Student: The target is MLP-like protein 328 (MLP328) from Arabidopsis thaliana: MATSGTYVTEVPLKGSAEKHYKRWRSENHLFPDAIGHHIQGVTIHDGEWDSHGAIKIWNYTCDGKPEVFKERREIDDENMAVTFRGLEGHVMEQLKVYDVIFQFIQKSPDDIICKITMIWEKQNDDMPEPSNYMKFVKSLAADMDDHVLKA

The starting antibody Fv is: VH: EVQLVQSGAEVKKPGSSVKVSCKASGGTFRSYAIGWVRQAPGQGLEWMGWIIPIFGTADYAQKFQGRVTITADESTTTAYMELSGLTSDDTAVYYCAREPGYWYGMDVWGQGTTVTVSS VL: EIVLTQSPDFQSVTPKEKVTITCRASQSIGKYLHWYQQKPDQPPKLLIKYASQSFSGVPSRFSGSGSGTDFTLTINGLEAEDAGTYYCHQSSRLPYTFGPGTKVDIK

Structure prediction before any mutation:
């Protein structure tokens, strides 16, 4: 069992990489209406919805359990990537490092890939690897797809 | 099932501090927010700040930054709000309120603690 | 911070009639708006969460609507026990803020 690692996966999506990126980069306030069975709320702690370095608090359900999470985001417009750096929350009791990168890559006019990279380190050797959180973030990207297409 | 019970009324002199307790029963104390809201006589509601015990830190409205300290003790399921440098403008009823892990608004309120600041 | 305004400041209403209270936000808050009722000498009580969802045990005469910046609380068929002050509250951004309140009296 590794004490730190990096998970990488790709989620096929439809439409425009730019529109998907905008949703994750700037429009997190729309998540509860779009994927409310996963994300029940997002509150700005500091900054704006679209600010590099903004701090947001997420209220979500993972494996049937309500959780809360505070992150600082980093925006990389050149690569259409947003990084959520874990600060506090249920996940941070398991992990001392939890950074999740969502990158949107246009493959053809109507086909894109969301590349999800999760950089993690366990709080201690007794903690499980964060495969459940990787499954969760994959489902967020997949389930958001239809709602971005409607926009 | 979730209940919030606050400490009793206090009369304070200007310049002093007050510490109000909020004992929670039921639910998973560490996972929901305990917010503090005050109401001056005849006035509306004013959010002072909150704590989510699992975060270990509090957030405050700018008006109260530097004068208010909000803490939580998971072992006693009790939150505290301490306000320092009291003036007559701080005379109010102070409420604690729970916001659950789902963004539902503040669904459970304490009974309120009247703080009177007089010379 | 987000400023909430309410209209009207007060209204005196004949029982069984409809009450409409509006709340406007200084910037979009999506559906992160909640309504509370406060009776004299009591703590506030949650009525409507997330713009339009009734909280448990709230009479069906209370309903909420709106999104973005404009929100409405409706009491469809006012009852005597509904007298009190109604507040809107936003949870889109810290610090949380409340509207100034709307007092509803029975005529």

How does it sit?

Tutor: Numbering each chain sequentially, heavy-chain I52, I54 and F55 cover a patch including target I57, V68 and H90, while heavy-chain W103 rests on target G41 and N59. Light-chain S92 and L94 pair backbones with the target's strand at I44. Structures and outcomes here come from prediction, not measurement.

Student: Take heavy-chain G35→S/P100→G/G101→D with light-chain K31→S. That lysine salt-bridges target D33, G101 grazes target N59, and the others lack steady contacts. Is the variant predicted to bind more strongly or weakly than the start?

Tutor: More strongly, so it carries forward. The salt bridge goes, but heavy-chain D101's backbone hydrogen-bonds to target N59, and heavy-chain W103 reaches target V68. CDR-H3 may settle better, though no mutation is isolated.

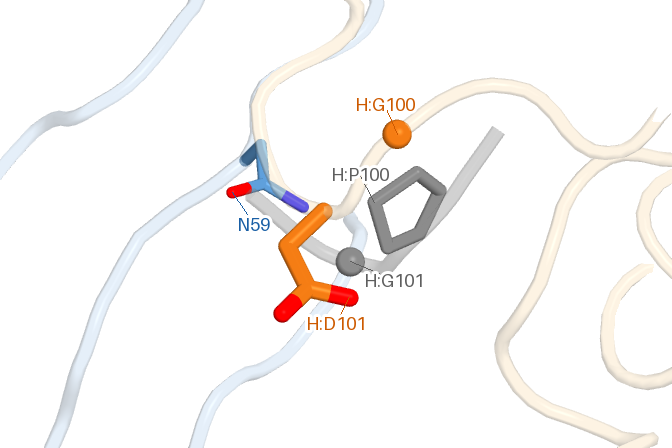
Heavy-chain G101→D/P100→G near target N59, with old side chains gray, new ones orange and target residues blue. Throughout, dashed lines are the polar contacts of just the one model drawn; the text goes by what most predictions agree on, which may be fewer bonds.

Student: Heavy-chain S35→G/E99→F changes residues without steady target contact. If built, would it beat the best design so far?

Tutor: Probably not; they're predicted to be even. Neither replacement engages the target, which may explain why.

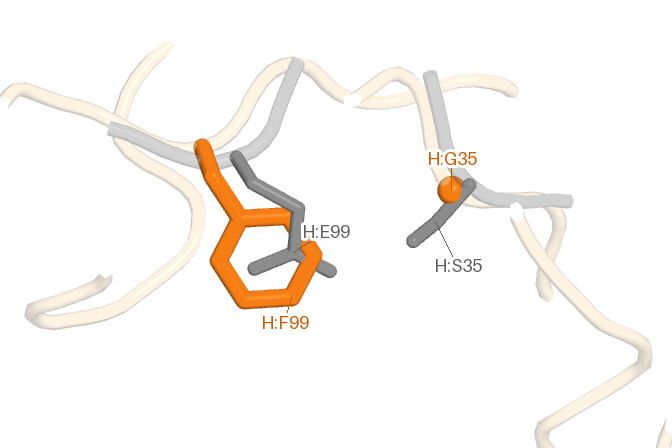
Heavy-chain S35→G/E99→F, with no target residue close enough to draw.

Student: What happens to affinity with heavy-chain I54→N/W103→E and light-chain S91→A? The isoleucine touches target H90 and E93, the tryptophan covers target G41, I57, N59 and V68, and the serine's backbone bonds to target T43.

Tutor: Predicted affinity falls sharply, and no reliable pose emerges. Replacing hydrophobic side chains with polar ones may undermine packing, but the culprit is unclear.

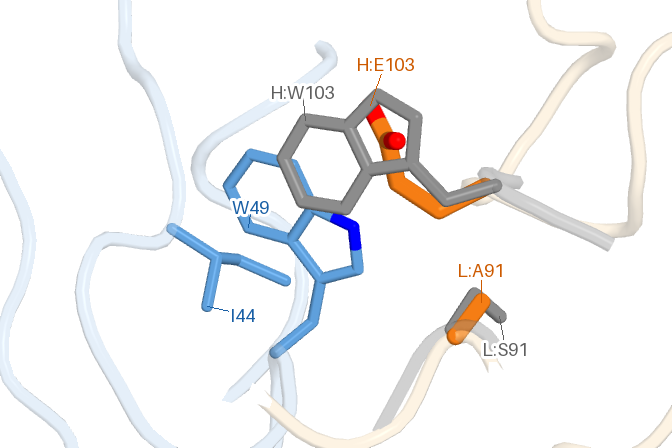
Heavy-chain W103→E and light-chain S91→A with target I44 and W49, the old binder overlaid on the new pose.

Student: Consider heavy-chain I54→N/T57→N/W103→L with light-chain S92→M. Besides that same isoleucine and tryptophan, it replaces a threonine brushing target E88 and a serine bonded to target T43 and I44. Is it an upgrade?

Tutor: No, a predicted downgrade. Heavy-chain N54 hydrogen-bonds to target G89, H90 and E93, and light-chain M92 meets target W49, but heavy-chain L103 trades the tryptophan's contacts for target P32 and Q40. The new bonds may not repay the lost aromatic packing.

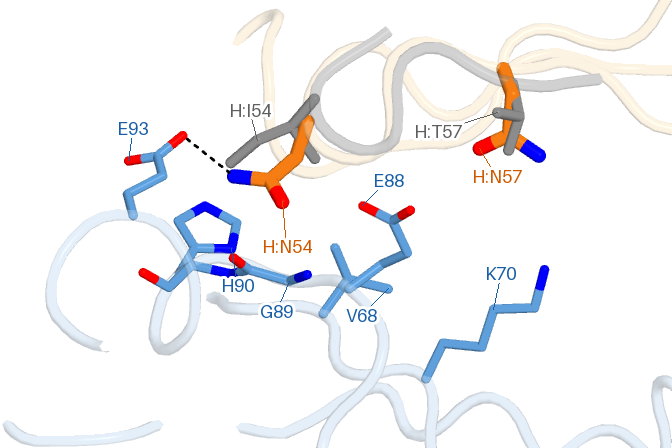
Heavy-chain I54→N/T57→N near target V68, E88, G89, H90 and E93.

Student: In heavy-chain G27→Y/S35→G/E99→Y with light-chain S31→R, none of the old residues steadily touches the target. Stronger or weaker?

Tutor: Stronger by prediction, making it the best design so far. Light-chain R31 restores the salt bridge to target D33. Charge pairing plausibly helps, although an earlier variant improved while losing it, and the other mutations could act indirectly.

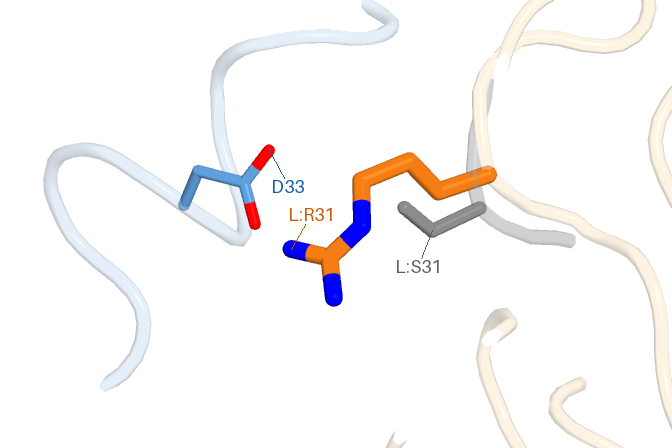
Light-chain S31→R beside target D33.

Student: Heavy-chain W103 now lies against target I57, N59 and V68. Would W103→R beat the best design so far?

Tutor: Probably not; the predictions are level. Arginine instead salt-bridges target D33 and bonds to the backbones of target P32 and Q40, apparently offsetting the lost packing.

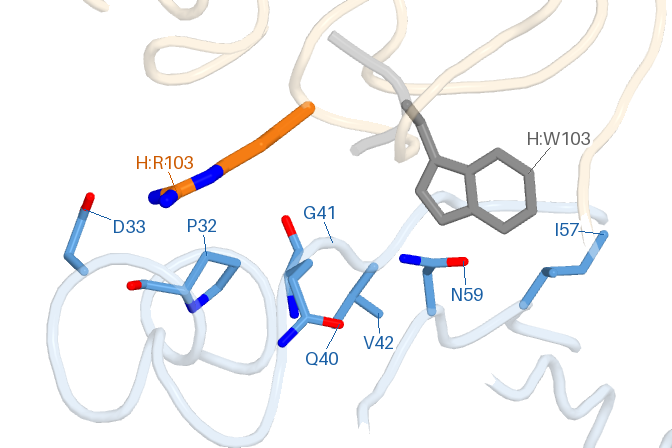
Heavy-chain W103→R among target P32, D33, Q40, I57 and N59.

Student: How does affinity respond to heavy-chain W50→V with light-chain L94→T? The tryptophan skims target I57; the leucine bonds to target I44's backbone and leans on target H45.

Tutor: Computed affinity falls steeply. Heavy-chain V50 has no steady contact, while light-chain T94 keeps the backbone pairing but swaps packing for a hydrogen bond. Heavy-chain W103 loses target N59 and V68, so the larger residues may brace neighbouring loops.

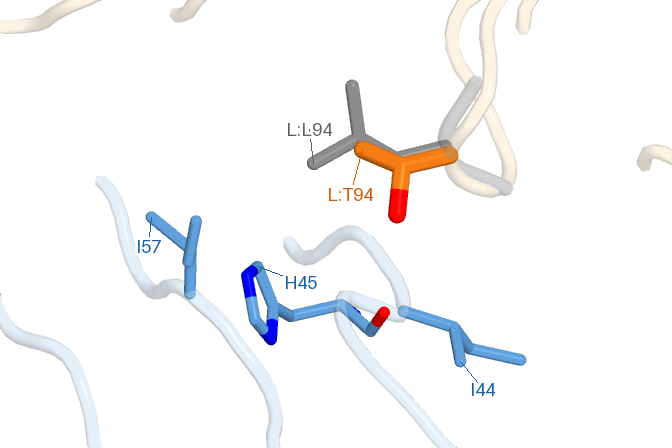
Light-chain L94→T near target I44, H45 and I57.

Student: Heavy-chain W103→K with light-chain G30→Y replaces the tryptophan on target I57, N59 and V68, and a glycine without steady contacts. An upgrade?

Tutor: Yes, a predicted upgrade, and it carries forward. Heavy-chain K103 salt-bridges target D33, and light-chain Y30 nestles against target H29 and W49. Since arginine at heavy-chain 103 only broke even, the added aromatic contact may matter more, but the mutations aren't separated.

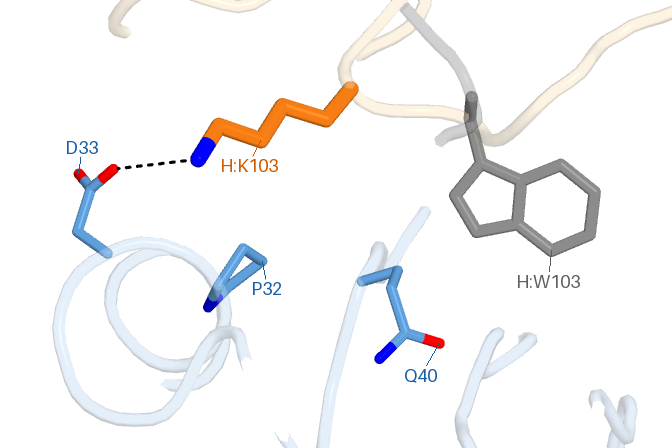
Heavy-chain W103→K near target P32, D33 and Q40, the old binder overlaid on the new pose.

Student: Heavy-chain Y102 now covers target T43, I57 and N59. Is Y102→T stronger or weaker?

Tutor: Neither; predicted binding is on par. Threonine makes no steady contact, but heavy-chain K103 reaches target G41, T43 and I57, perhaps compensating.

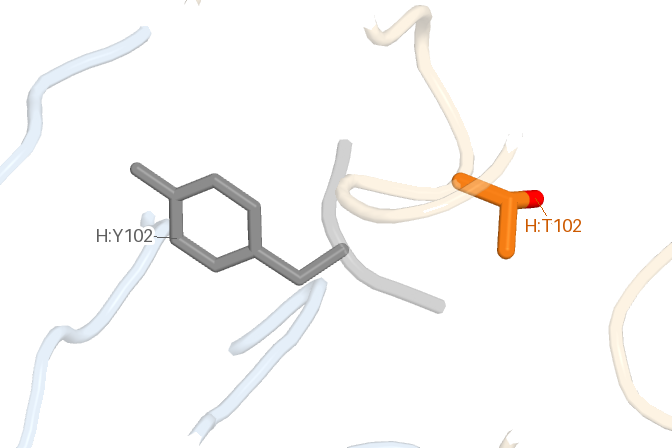
Heavy-chain Y102→T, the old binder overlaid on the new pose, with no target residue close enough to draw.

Student: Would heavy-chain Y102→T/Y104→W/G105→A beat the best design so far? Of these, only Y102 steadily touches the target.

Tutor: Probably not; they're modelled as even. Heavy-chain W104 takes over target T43, I57 and N59, so one aromatic seemingly substitutes for another.

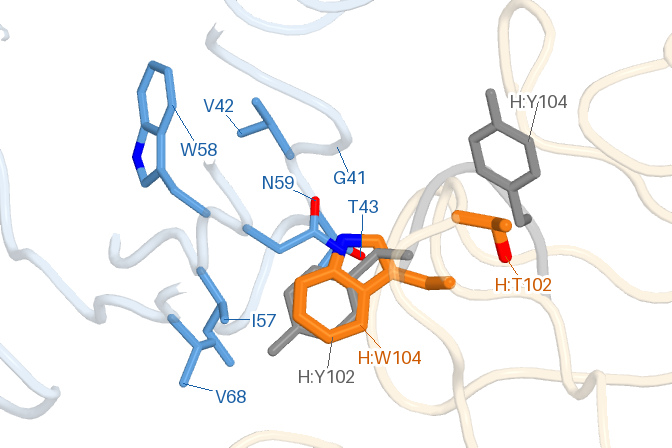
Heavy-chain Y102→T/Y104→W near target T43, I57 and N59, the old binder overlaid on the new pose.

Student: What happens to affinity with heavy-chain K103→R/Y104→W and light-chain S91→N? The lysine pairs with target D33, the tyrosine lacks steady contacts, and the serine's backbone bonds to target T43.

Tutor: Predicted affinity holds steady. Light-chain N91 keeps that bond, heavy-chain R103 bonds to target P32 and Q40, and heavy-chain W104 covers the strand around target I57. Heavy-chain I52 and Y102 lose contact there, so gains and losses may cancel.

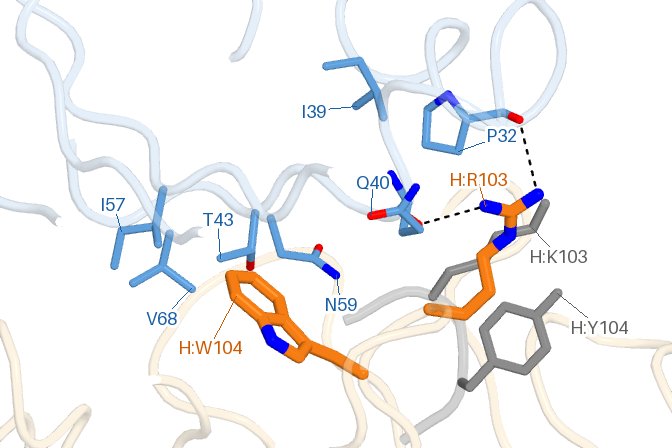
Heavy-chain K103→R/Y104→W near target P32, Q40, T43, I57 and N59.

Student: Is heavy-chain S31→T/Y104→W with light-chain R31→K an upgrade? The serine hydrogen-bonds to target H90, the tyrosine is unengaged, and the arginine pairs with target D33.

Tutor: No, more of a predicted sidegrade. Both interactions survive, the threonine adds target P66, and the tryptophan meets target G41, T43 and N59. Heavy-chain Y102 leaves target I57 and N59, suggesting another trade.

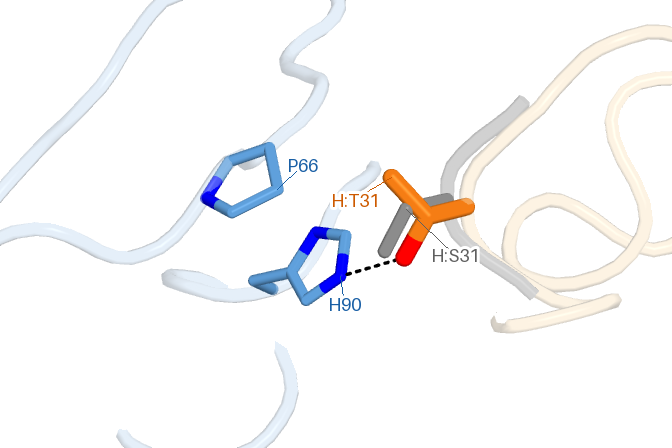
Heavy-chain S31→T beside target P66 and H90.

Student: Heavy-chain S31→T/Y102→T changes that serine on target H90 and the tyrosine over target T43, I57 and N59. Stronger or weaker?

Tutor: Neither, by prediction. Heavy-chain T31 touches target E67 and H90, while heavy-chain T102 meets target Q40. Its loop neighbours gain contacts, possibly covering for the missing ring.

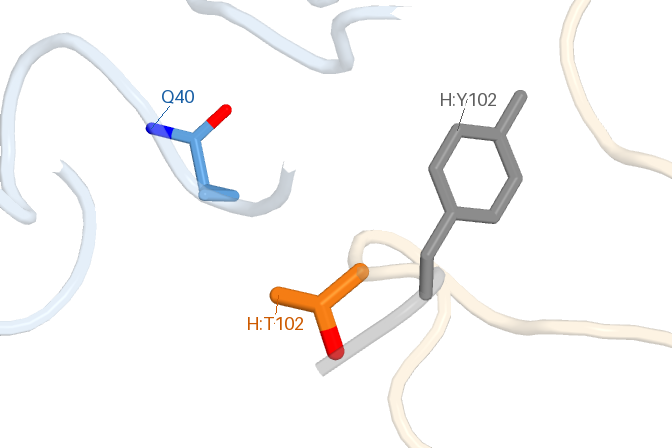
Heavy-chain Y102→T near target Q40, the old binder overlaid on the new pose.

Student: Would heavy-chain S31→T alone, at that hydrogen bond to target H90, beat the best design so far?

Tutor: Most likely, though the predicted gain is slight. It carries forward. Threonine keeps the bond, and its extra methyl probably supplies the new packing against target P66 and H90. So small a benefit could be masked in the combined variants.

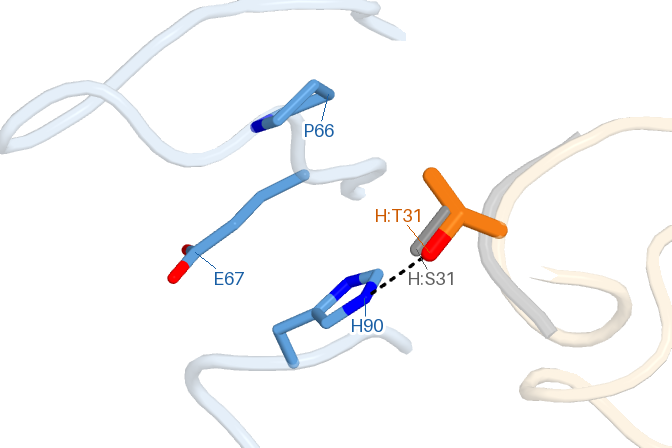
Heavy-chain S31→T near target P66, E67 and H90.

Student: Which design is best overall?

Tutor: The one with heavy-chain G27→Y/S31→T/E99→Y/P100→G/G101→D/W103→K and light-chain G30→Y/K31→R: VH: EVQLVQSGAEVKKPGSSVKVSCKASGYTFRTYAIGWVRQAPGQGLEWMGWIIPIFGTADYAQKFQGRVTITADESTTTAYMELSGLTSDDTAVYYCARYGDYKYGMDVWGQGTTVTVSS VL: EIVLTQSPDFQSVTPKEKVTITCRASQSIYRYLHWYQQKPDQPPKLLIKYASQSFSGVPSRFSGSGSGTDFTLTINGLEAEDAGTYYCHQSSRLPYTFGPGTKVDIK

It is predicted to bind far better than the start, with a confidently modelled interface.

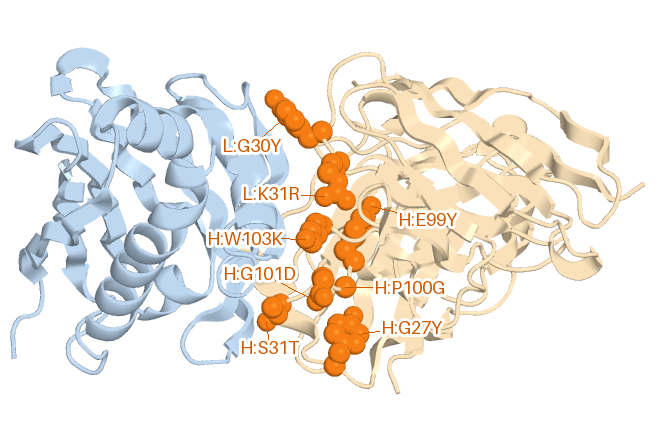
The final complex, target pale blue and binder pale orange, with side chains that differ from the start as orange spheres.

Student: What does this target want from a binder?

Tutor: The predictions favor hydrophobic heavy-chain 52, 54 and 55 over target I57, V68 and H90, with threonine slightly preferred at heavy-chain 31. They favor light-chain 92 and 94 pairing backbones with target I44, and aromatics at light-chain 30 and 32 against target H29 and W49. Heavy-chain R30 and light-chain R93 pair with target E93 and E48, respectively.

Positive residues at heavy-chain 103 and light-chain 31 also fit, though their salt bridges to target D33 are absent from the final model. Heavy-chain 102 tolerates threonine, and tryptophan at heavy-chain 104 brings no evident gain. The predictions argue against combining asparagine at heavy-chain 54 with glutamate or leucine at 103, or shrinking heavy-chain W50 and light-chain L94 together, though no single mutation can be blamed.